Scientist: A loop proline, close to a helix bearing both greasy and acidic side chains, marks this site on a Paenibacillaceae hydrolase.

The target sequence is: MDLKAVIFDLDNTLMDRDTTFRKFSEQFVSEHLSHLIESAQAEIVVDMKIRDADGYRNKQQFFQELVDVLPWKNTVTAVDIEQFYNIHYMTHACRMAYVEEALKHCNHRGYAMGIITNGRQHIQQGKINKLQLIEHFHTVVISENTGIQKPAPQIYQMALDQLGVTADQAVFIGDHPRNDIWGPDQVGIRGIWLRRNHVWDDELNVKPWKTIHELNELVEII

The starting minibinder is: MRRFIIADDSDGRRVFIYIVPSGRTLRVIVVIRDRSNGTNTYTEYEFTVDLDADEDDIRAAIV

Modelled complex:
């Protein structure tokens, strides 16, 4: 295999969304629920993670649920929680563990580097900017900007065209079985599955080329 | 298995229950909100139960 390009997912691949949300939740609890014992505060942080469901929950429903279920000292509204989220969430954005080592390795190997991410243009670009990722990547494909989202094959082909490589010269790294492994496989791109929160979906009838748990494992693979 | 339960007791207090595995036991954290005089007051305590305790056993231990 003559590898020439590496393509990454963003959320829970380059950006540590779990840690970002946990740090936000810790700030949230410490500022609103400091009247509770420390063990209760810690468990509420975990409960917020569960209710957020890796960001797949509707945000307004999530905020209202927190209003309904948390042991507030003072009355709060979903609007109050939304305002707090809008001010503080992104301040906690952080890179996935070993991302600097992984990107440095890929740069040393001379690979063309891409990002493909589903999401709103302003939101995903904001993450890339906050994490200072842009200088490492030759192309960034954000689904809202293209009108095409993973796992539609056209989004992967768009990235390949922009990187100037064929599918067999690229690997895709991400945590989502369908979007980051099955989807790329449909256009001939080998997938490296970064195993995070997703359980493998056996109905996909494909296997990742490699499975890793930390990004520094890429040093031994590519 | 981690669980979170909210219940209202017969006196109108709201009980927040966090059930946390801890080795071979379950750690139960209880927060009780009482609004009986127009103010929120909180009673909080913890206890442990055997890992095989069910929800009814845990609820009975709170009362």
């Amino acid at each position: 295999m003559d590898l020439k390009a590496v393509i990454f997912d963003l959320d829970n691949t380059l950006m540590d969304r779990d840690t970002t949300f946990r740090k936000f939740s810790e700030q949230f609890v410490s500022e609103h629920l400091s009247h509770l014992i420390e063990s209760a505060q810690a468990e509420i942080v975990v409960d917020m993670k569960i209710r957020d469901a890796d960001g797949y929950r509707n945000k307004q429903q999530f905020f209202q649920e927190l209003v309904d279920v948390l042991p507030w000292k003072n009355t709060v509204t979903a609007v109050d929680i939304e305002q707090f989220y809008n001010i503080h969430y992104m301040t906690h954005a952080c890179r996935m563990a070993y991302v600097e080592e992984a990107l440095k390795h890929c740069n040393h190997r001379g690979y063309a580097m891409g990002i493909i991410t589903n999401g709103r243009q302003h939101i995903q670009q904001g993450k890339i900017n906050k994490l200072q990722l842009i200088e490492h990547f030759h192309t960034v494909v954000i689904s809202e900007n293209t009108g095409i989202q993973k796992p539609a094959p056209q989004i992967y082909q768009m990235a390949l065209d922009q990187l100037g490589v064929t599918a067999d010269q690229a690997v895709f790294i991400g945590d989502h079985p369908r979007n980051d492994i099955w989807g790329p496989d449909q256009v001939g791109i080998r997938g490296i599955w970064l195993r995070r929160n997703h359980v493998w979906d056996d109905e996909l009838n494909v296997k990742p080329w490699k499975t890793i748990h930390e990004l520094n494992e890429l040093v031994e693979i590519i | 298995m981690r669980r979170f339960i909210i219940a209202d007791d017969s006196d109108g207090r709201r009980v927040f229950i966090y059930i946390v595995p801890s080795g071979r036991t379950l750690r139960v954290i209880v927060v009780i909100r009482d609004r009986s005089n127009g103010t929120n007051t909180y009673t909080e305590y913890e206890f442990t139960v055997d890992l095989d305790a069910d929800e009814d056993d845990i609820r009975a231990a709170i009362v």

Colleague: Every structure and outcome here reflects a computed picture of the interface, and none is a laboratory measurement.

Scientist: Binder V31, on strand 3, grazes target L36, A40 and P71. Does V31→R weaken or strengthen the association?

Colleague: It is predicted to weaken it, so the start remains the working design. No reliable pose emerges, but a long, charged side chain probably suits this nonpolar patch poorly.

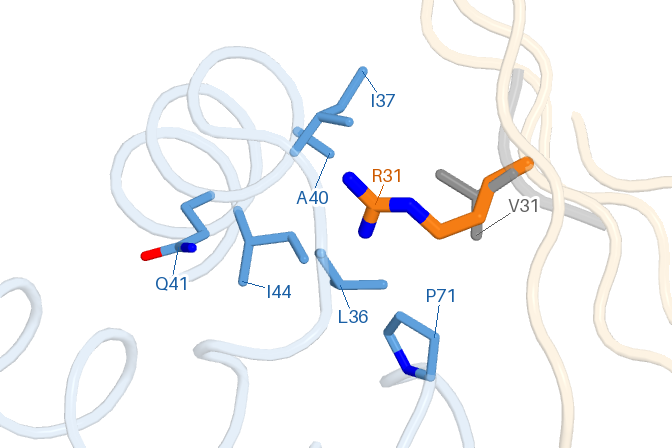
V31→R is laid onto the earlier pose near target L36, A40 and P71, with the old side chain gray, the new one orange and target residues blue. In every panel, a dashed line is a polar contact in that particular model; a bond that most other predictions lack is treated as absent in the text.

Scientist: Binder F4 lies against target D47, R51 and V69, and binder F16 against V69, L70 and P71. Which way does affinity move with F4→Y plus F16→Q?

Colleague: Downward, in the prediction, with no dependable placement. Both replacements add polarity beside greasy target residues, and either could be responsible.

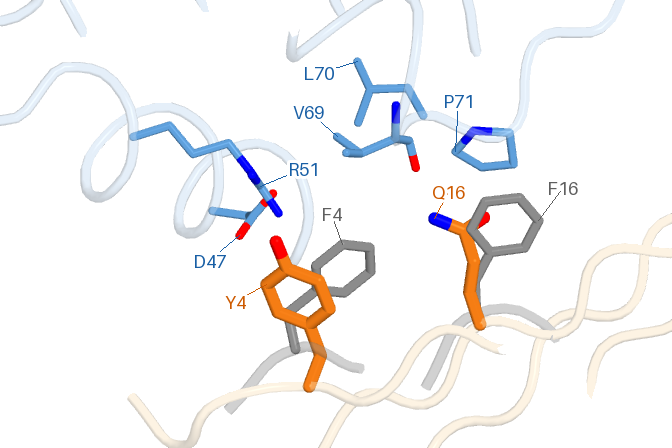
F4→Y and F16→Q are overlaid on the earlier pose near target D47, R51, V69, L70 and P71.

Scientist: Binder E46, on strand 4, hydrogen-bonds to target S39. What happens to binding with E46→Q?

Colleague: Predicted binding decreases, and the pose is uncertain. A neutral amide may accept the serine's hydrogen bond less well than a carboxylate.

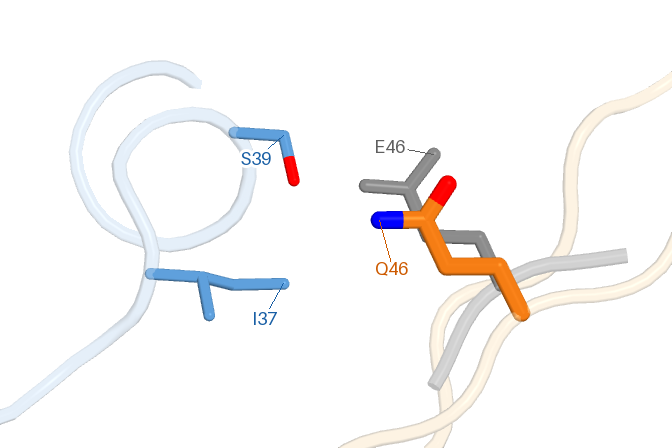
E46→Q is overlaid on the earlier pose beside target I37 and S39.

Scientist: Binder Y18, on strand 2, rests on target E43 and I44. Predict the consequence of Y18→F for engagement.

Colleague: Probably stronger engagement, and this becomes the working design. F18 keeps both contacts and adds target A40, perhaps because a ring without a hydroxyl is easier to bury. Elsewhere, binder R27 gains a hydrogen bond to target S39, while binder F4 and I29 shift their packing.

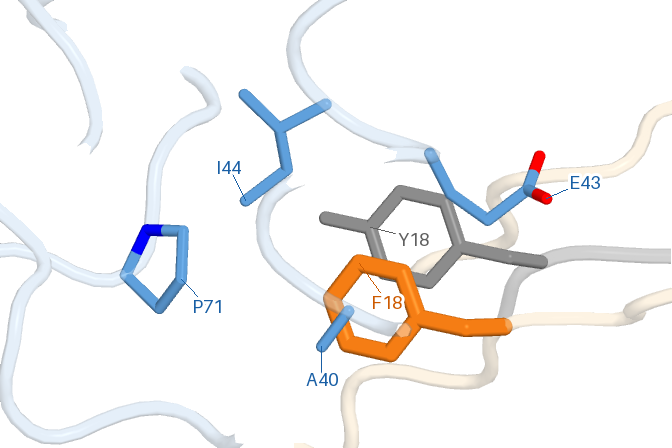
Y18→F is shown with target A40, E43, I44 and P71.

Scientist: With that ring against target A40, E43 and I44, does F18→L make the binder less effective?

Colleague: Yes, far less, by prediction, so F18 stays. There is no trustworthy pose, but leucine is also greasy, which suggests that the ring's breadth matters.

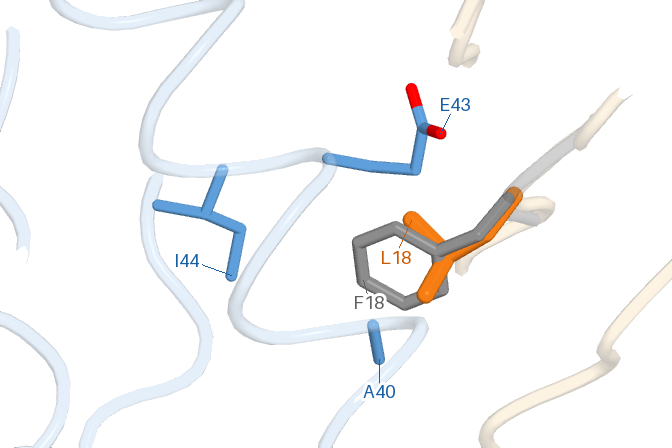
F18→L is overlaid on the earlier pose near target A40, E43 and I44.

Scientist: Binder F16, also on strand 2, now covers target L70 and P71. Does F16→H weaken or strengthen the association?

Colleague: It greatly weakens the modelled association and leaves the placement unsettled. Histidine's smaller, more polar ring is probably a poor partner for leucine and proline.

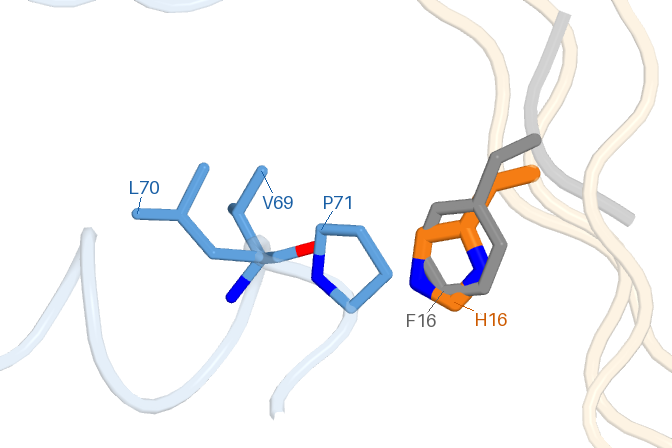
F16→H is shown with target V69, L70 and P71.

Scientist: Binder R27, on strand 3, hydrogen-bonds to target S39. Where does affinity go with R27→V?

Colleague: Upward, as computed, and the working design takes V27. Valine makes no lasting target contact. Binder R2 takes over from R3 in a salt bridge to target E43, binder I29 and N40 gain contacts, and binder F4 and F18 lose some. The benefit may be indirect, since valine favors strands.

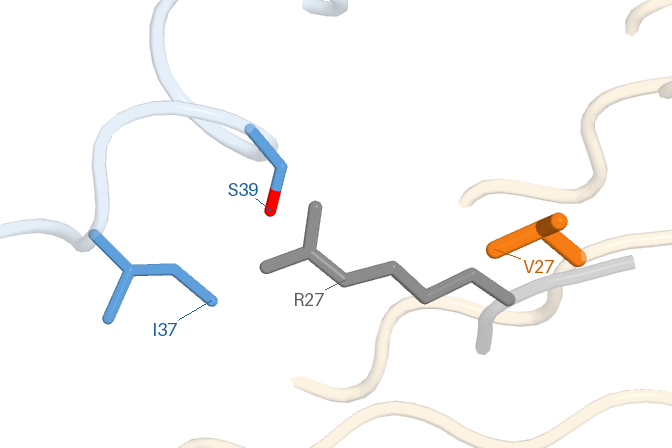
R27→V is shown with target I37 and S39.

Scientist: Binder Y42, on strand 4, touches target H35, L36 and P71 and hydrogen-bonds to the backbone of P71 and W72. Suppose I introduce Y42→F. What happens?

Colleague: Predicted binding increases, and F42 is carried forward. It gives up those bonds, keeps the packing and reaches target K73. Binder R33 and R35 now bond to the target backbone at W72, where binder N40 lets go, and R35 also bonds at K73. Removing the hydroxyl may open that loop to the arginines.

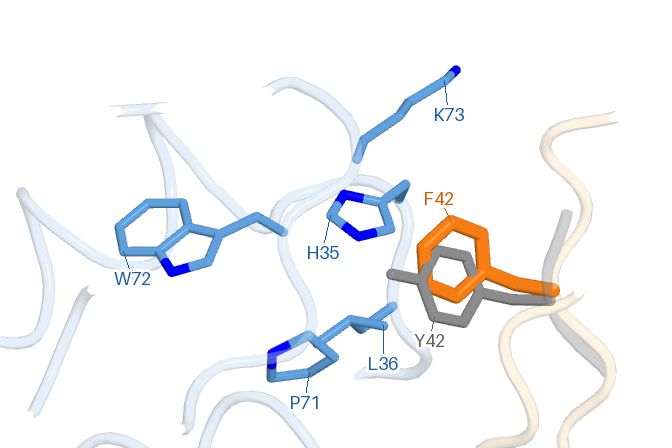
Y42→F is shown with target H35, L36, P71, W72 and K73.

Scientist: Binder F16 sits on target L70 and P71, and binder F18 on target E43 and I44. What do you predict for F16→L with F18→R?

Colleague: Probably much weaker engagement, without a credible pose. Two rings disappear and a charge arrives beside target I44, and these possible costs can't be separated.

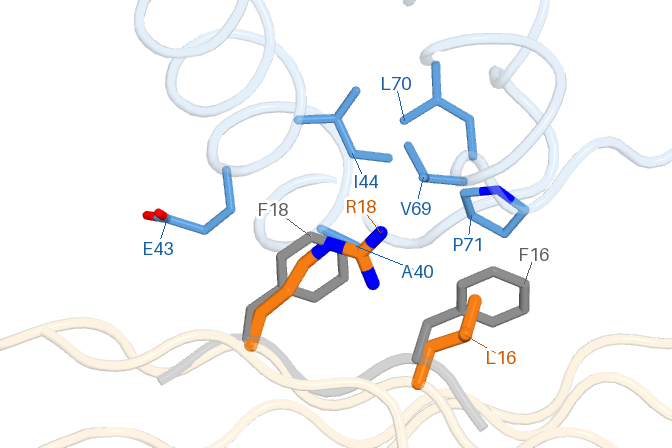
F16→L and F18→R are overlaid on the earlier pose near target E43, I44, L70 and P71.

Scientist: Binder R33 and R35 bond to the target backbone around W72. Do R33→P and R35→M together make the binder less effective?

Colleague: Yes, much less in the prediction, and no clear pose remains. Neither new side chain can donate those hydrogen bonds, and proline may also disrupt strand 3.

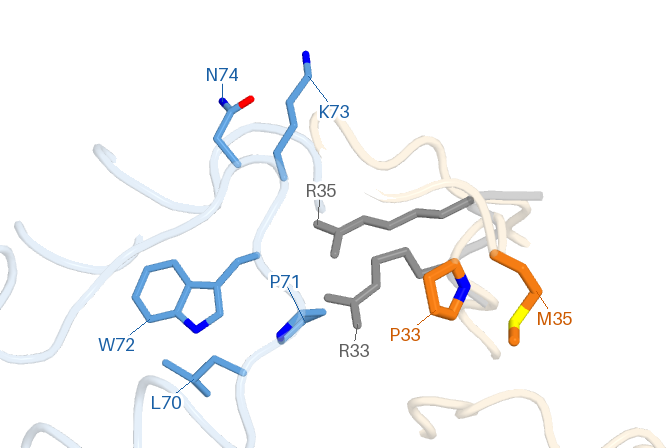
R33→P and R35→M are shown with the target loop from L70 to N74.

Scientist: Back at binder F16, over target L70 and P71, does F16→W weaken or strengthen the association?

Colleague: Neither appreciably, as modelled, so the working design keeps F16. Tryptophan preserves the packing and adds a hydrogen bond to the backbone of target V69. A large hydrophobic ring seems to be what counts.

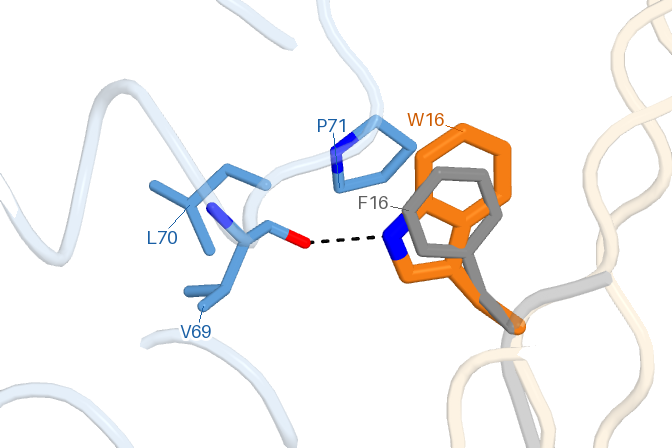
F16→W is shown with target V69, L70 and P71.

Scientist: Binder F4, on strand 1, now meets target D47 and V69. Which direction does affinity take with F4→W?

Colleague: Downward, by prediction, although tryptophan keeps both contacts and adds target E43, I44 and L70. Binder E46 loses touch with target I37, but the contacts don't really explain the decline.

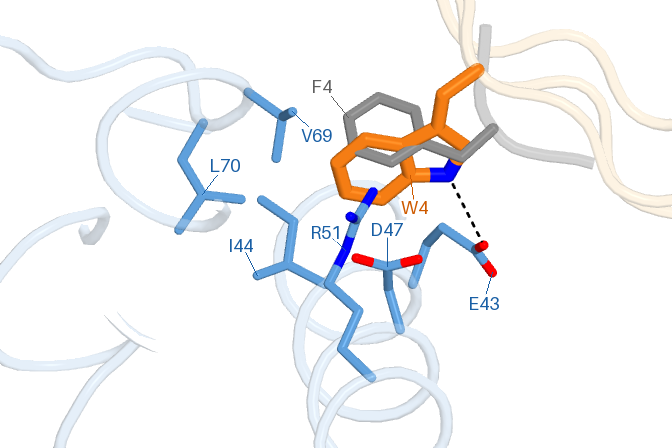
F4→W is shown with target E43, I44, D47, V69 and L70.

Scientist: Binder R2 forms a salt bridge with target E43 and touches V46. Binder E44 lies along target L36 and I37, bonding to the I37 backbone. What happens with R2→K plus E44→L?

Colleague: Computed binding decreases sharply, with no reliable placement. Leucine's side chain can't hydrogen-bond, and lysine has less reach than arginine, so either replacement might contribute.

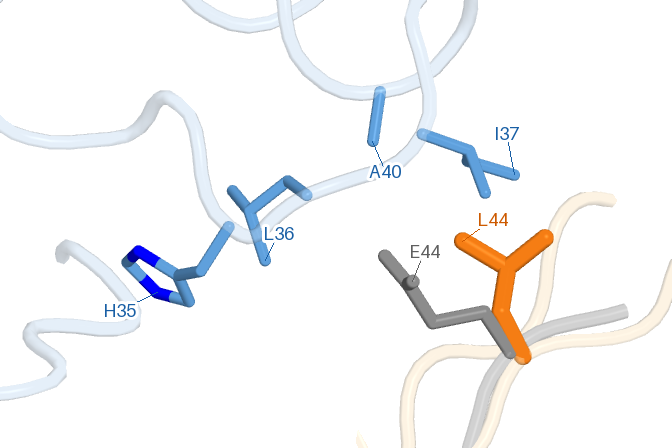
E44→L is overlaid on the earlier pose near target H35, L36, I37 and A40.

Scientist: Binder V31 now leans on target L36. Predict the consequence of V31→F.

Colleague: Probably far weaker engagement. The ring still touches L36, but binder R2 loses target E43 and V46, and binder F18 also loses E43. Since arginine fares poorly here too, I infer that space is limited.

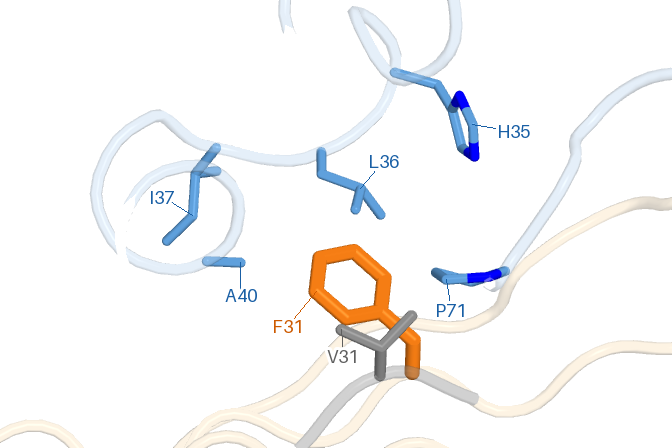
V31→F is shown with target L36, A40 and P71.

Scientist: Binder F16 covers target L70 and P71, while binder E44 holds target L36 and I37. Does F16→I with E44→D make the binder less effective?

Colleague: Yes, far less, as modelled. D44 keeps the glutamate's contacts, whereas I16 retains only P71, and binder R33 and R35 lose their bonds to target W72. That hints at the missing ring, though this design doesn't isolate it.

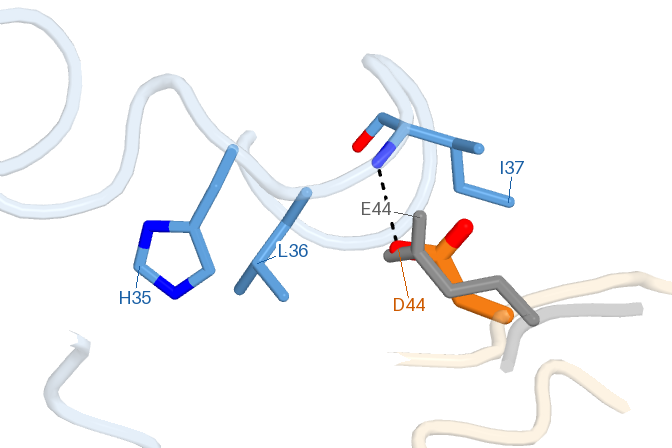
E44→D is shown with target H35, L36 and I37.

Scientist: Binder V20, on strand 2, touches target E43, and R59, in the binder's helix, has no stable target contact. Do V20→A and R59→V weaken or strengthen the association?

Colleague: They are predicted to strengthen it, and both join the working design. A20 only brushes E43, and V59 has no regular partner on the target. The contacts don't explain the gain, and neither replacement can take sole credit.

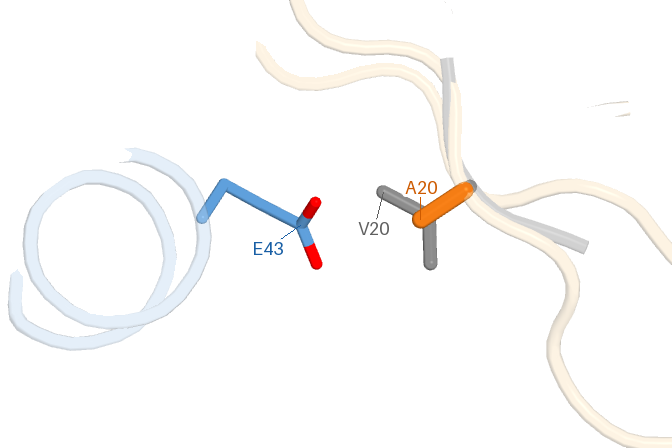
V20→A is shown with target E43.

Scientist: Binder F16 still rests on target L70 and P71. Which way does affinity move with F16→Q alone?

Colleague: Steeply downward in the prediction, with no convincing pose. A flexible, polar amide probably can't replace a broad ring on that nonpolar surface.

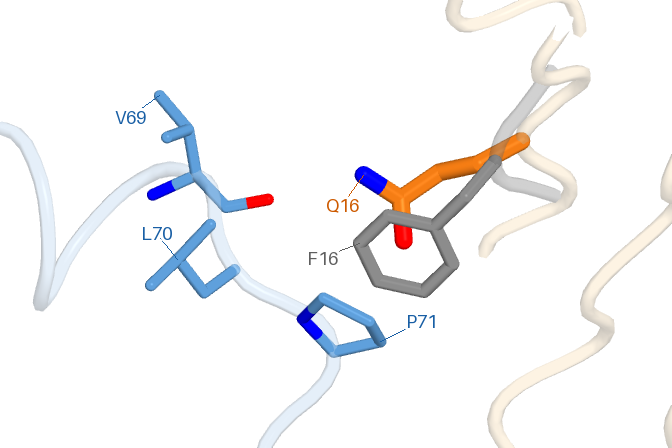
F16→Q is overlaid on the earlier pose near target V69, L70 and P71.

Scientist: Which design is best overall?

Colleague: The one carrying Y18→F, V20→A, R27→V, Y42→F and R59→V. It ranks far above the start, with a confidently predicted interface.

Its sequence is: MRRFIIADDSDGRRVFIFIAPSGRTLVVIVVIRDRSNGTNTFTEYEFTVDLDADEDDIVAAIV

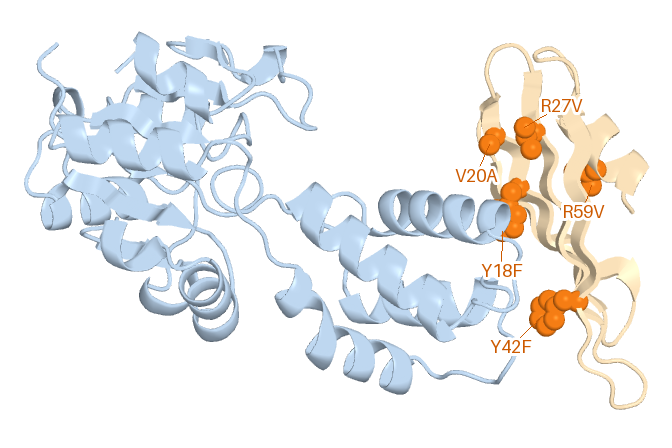
The final complex shows the target in pale blue, the binder in pale orange and side chains differing from the start as orange spheres.

Scientist: So what does this target want from a binder?

Colleague: The predictions favor a sheet presenting hydrophobic rings: phenylalanine or tryptophan at binder position 16 over target L70 and P71, phenylalanine at 18 against E43 and I44, at 42 against H35, L36 and P71, and at 4 against D47 and V69. Compact valine suits 31, and also 27, where it needs no lasting contact.

Around that core, they favor polar partners: binder E46 for target S39 and, on evidence from paired replacements only, binder R2 for target E43, E44 for the I37 backbone, and R33 and R35 for the backbone around W72. They disfavor hydroxyls on the rings at 18 and 42, leucine at 18, smaller polar residues at 16, a neutral amide at 46, and extra bulk at 4 or 31, even when it touches more of the target.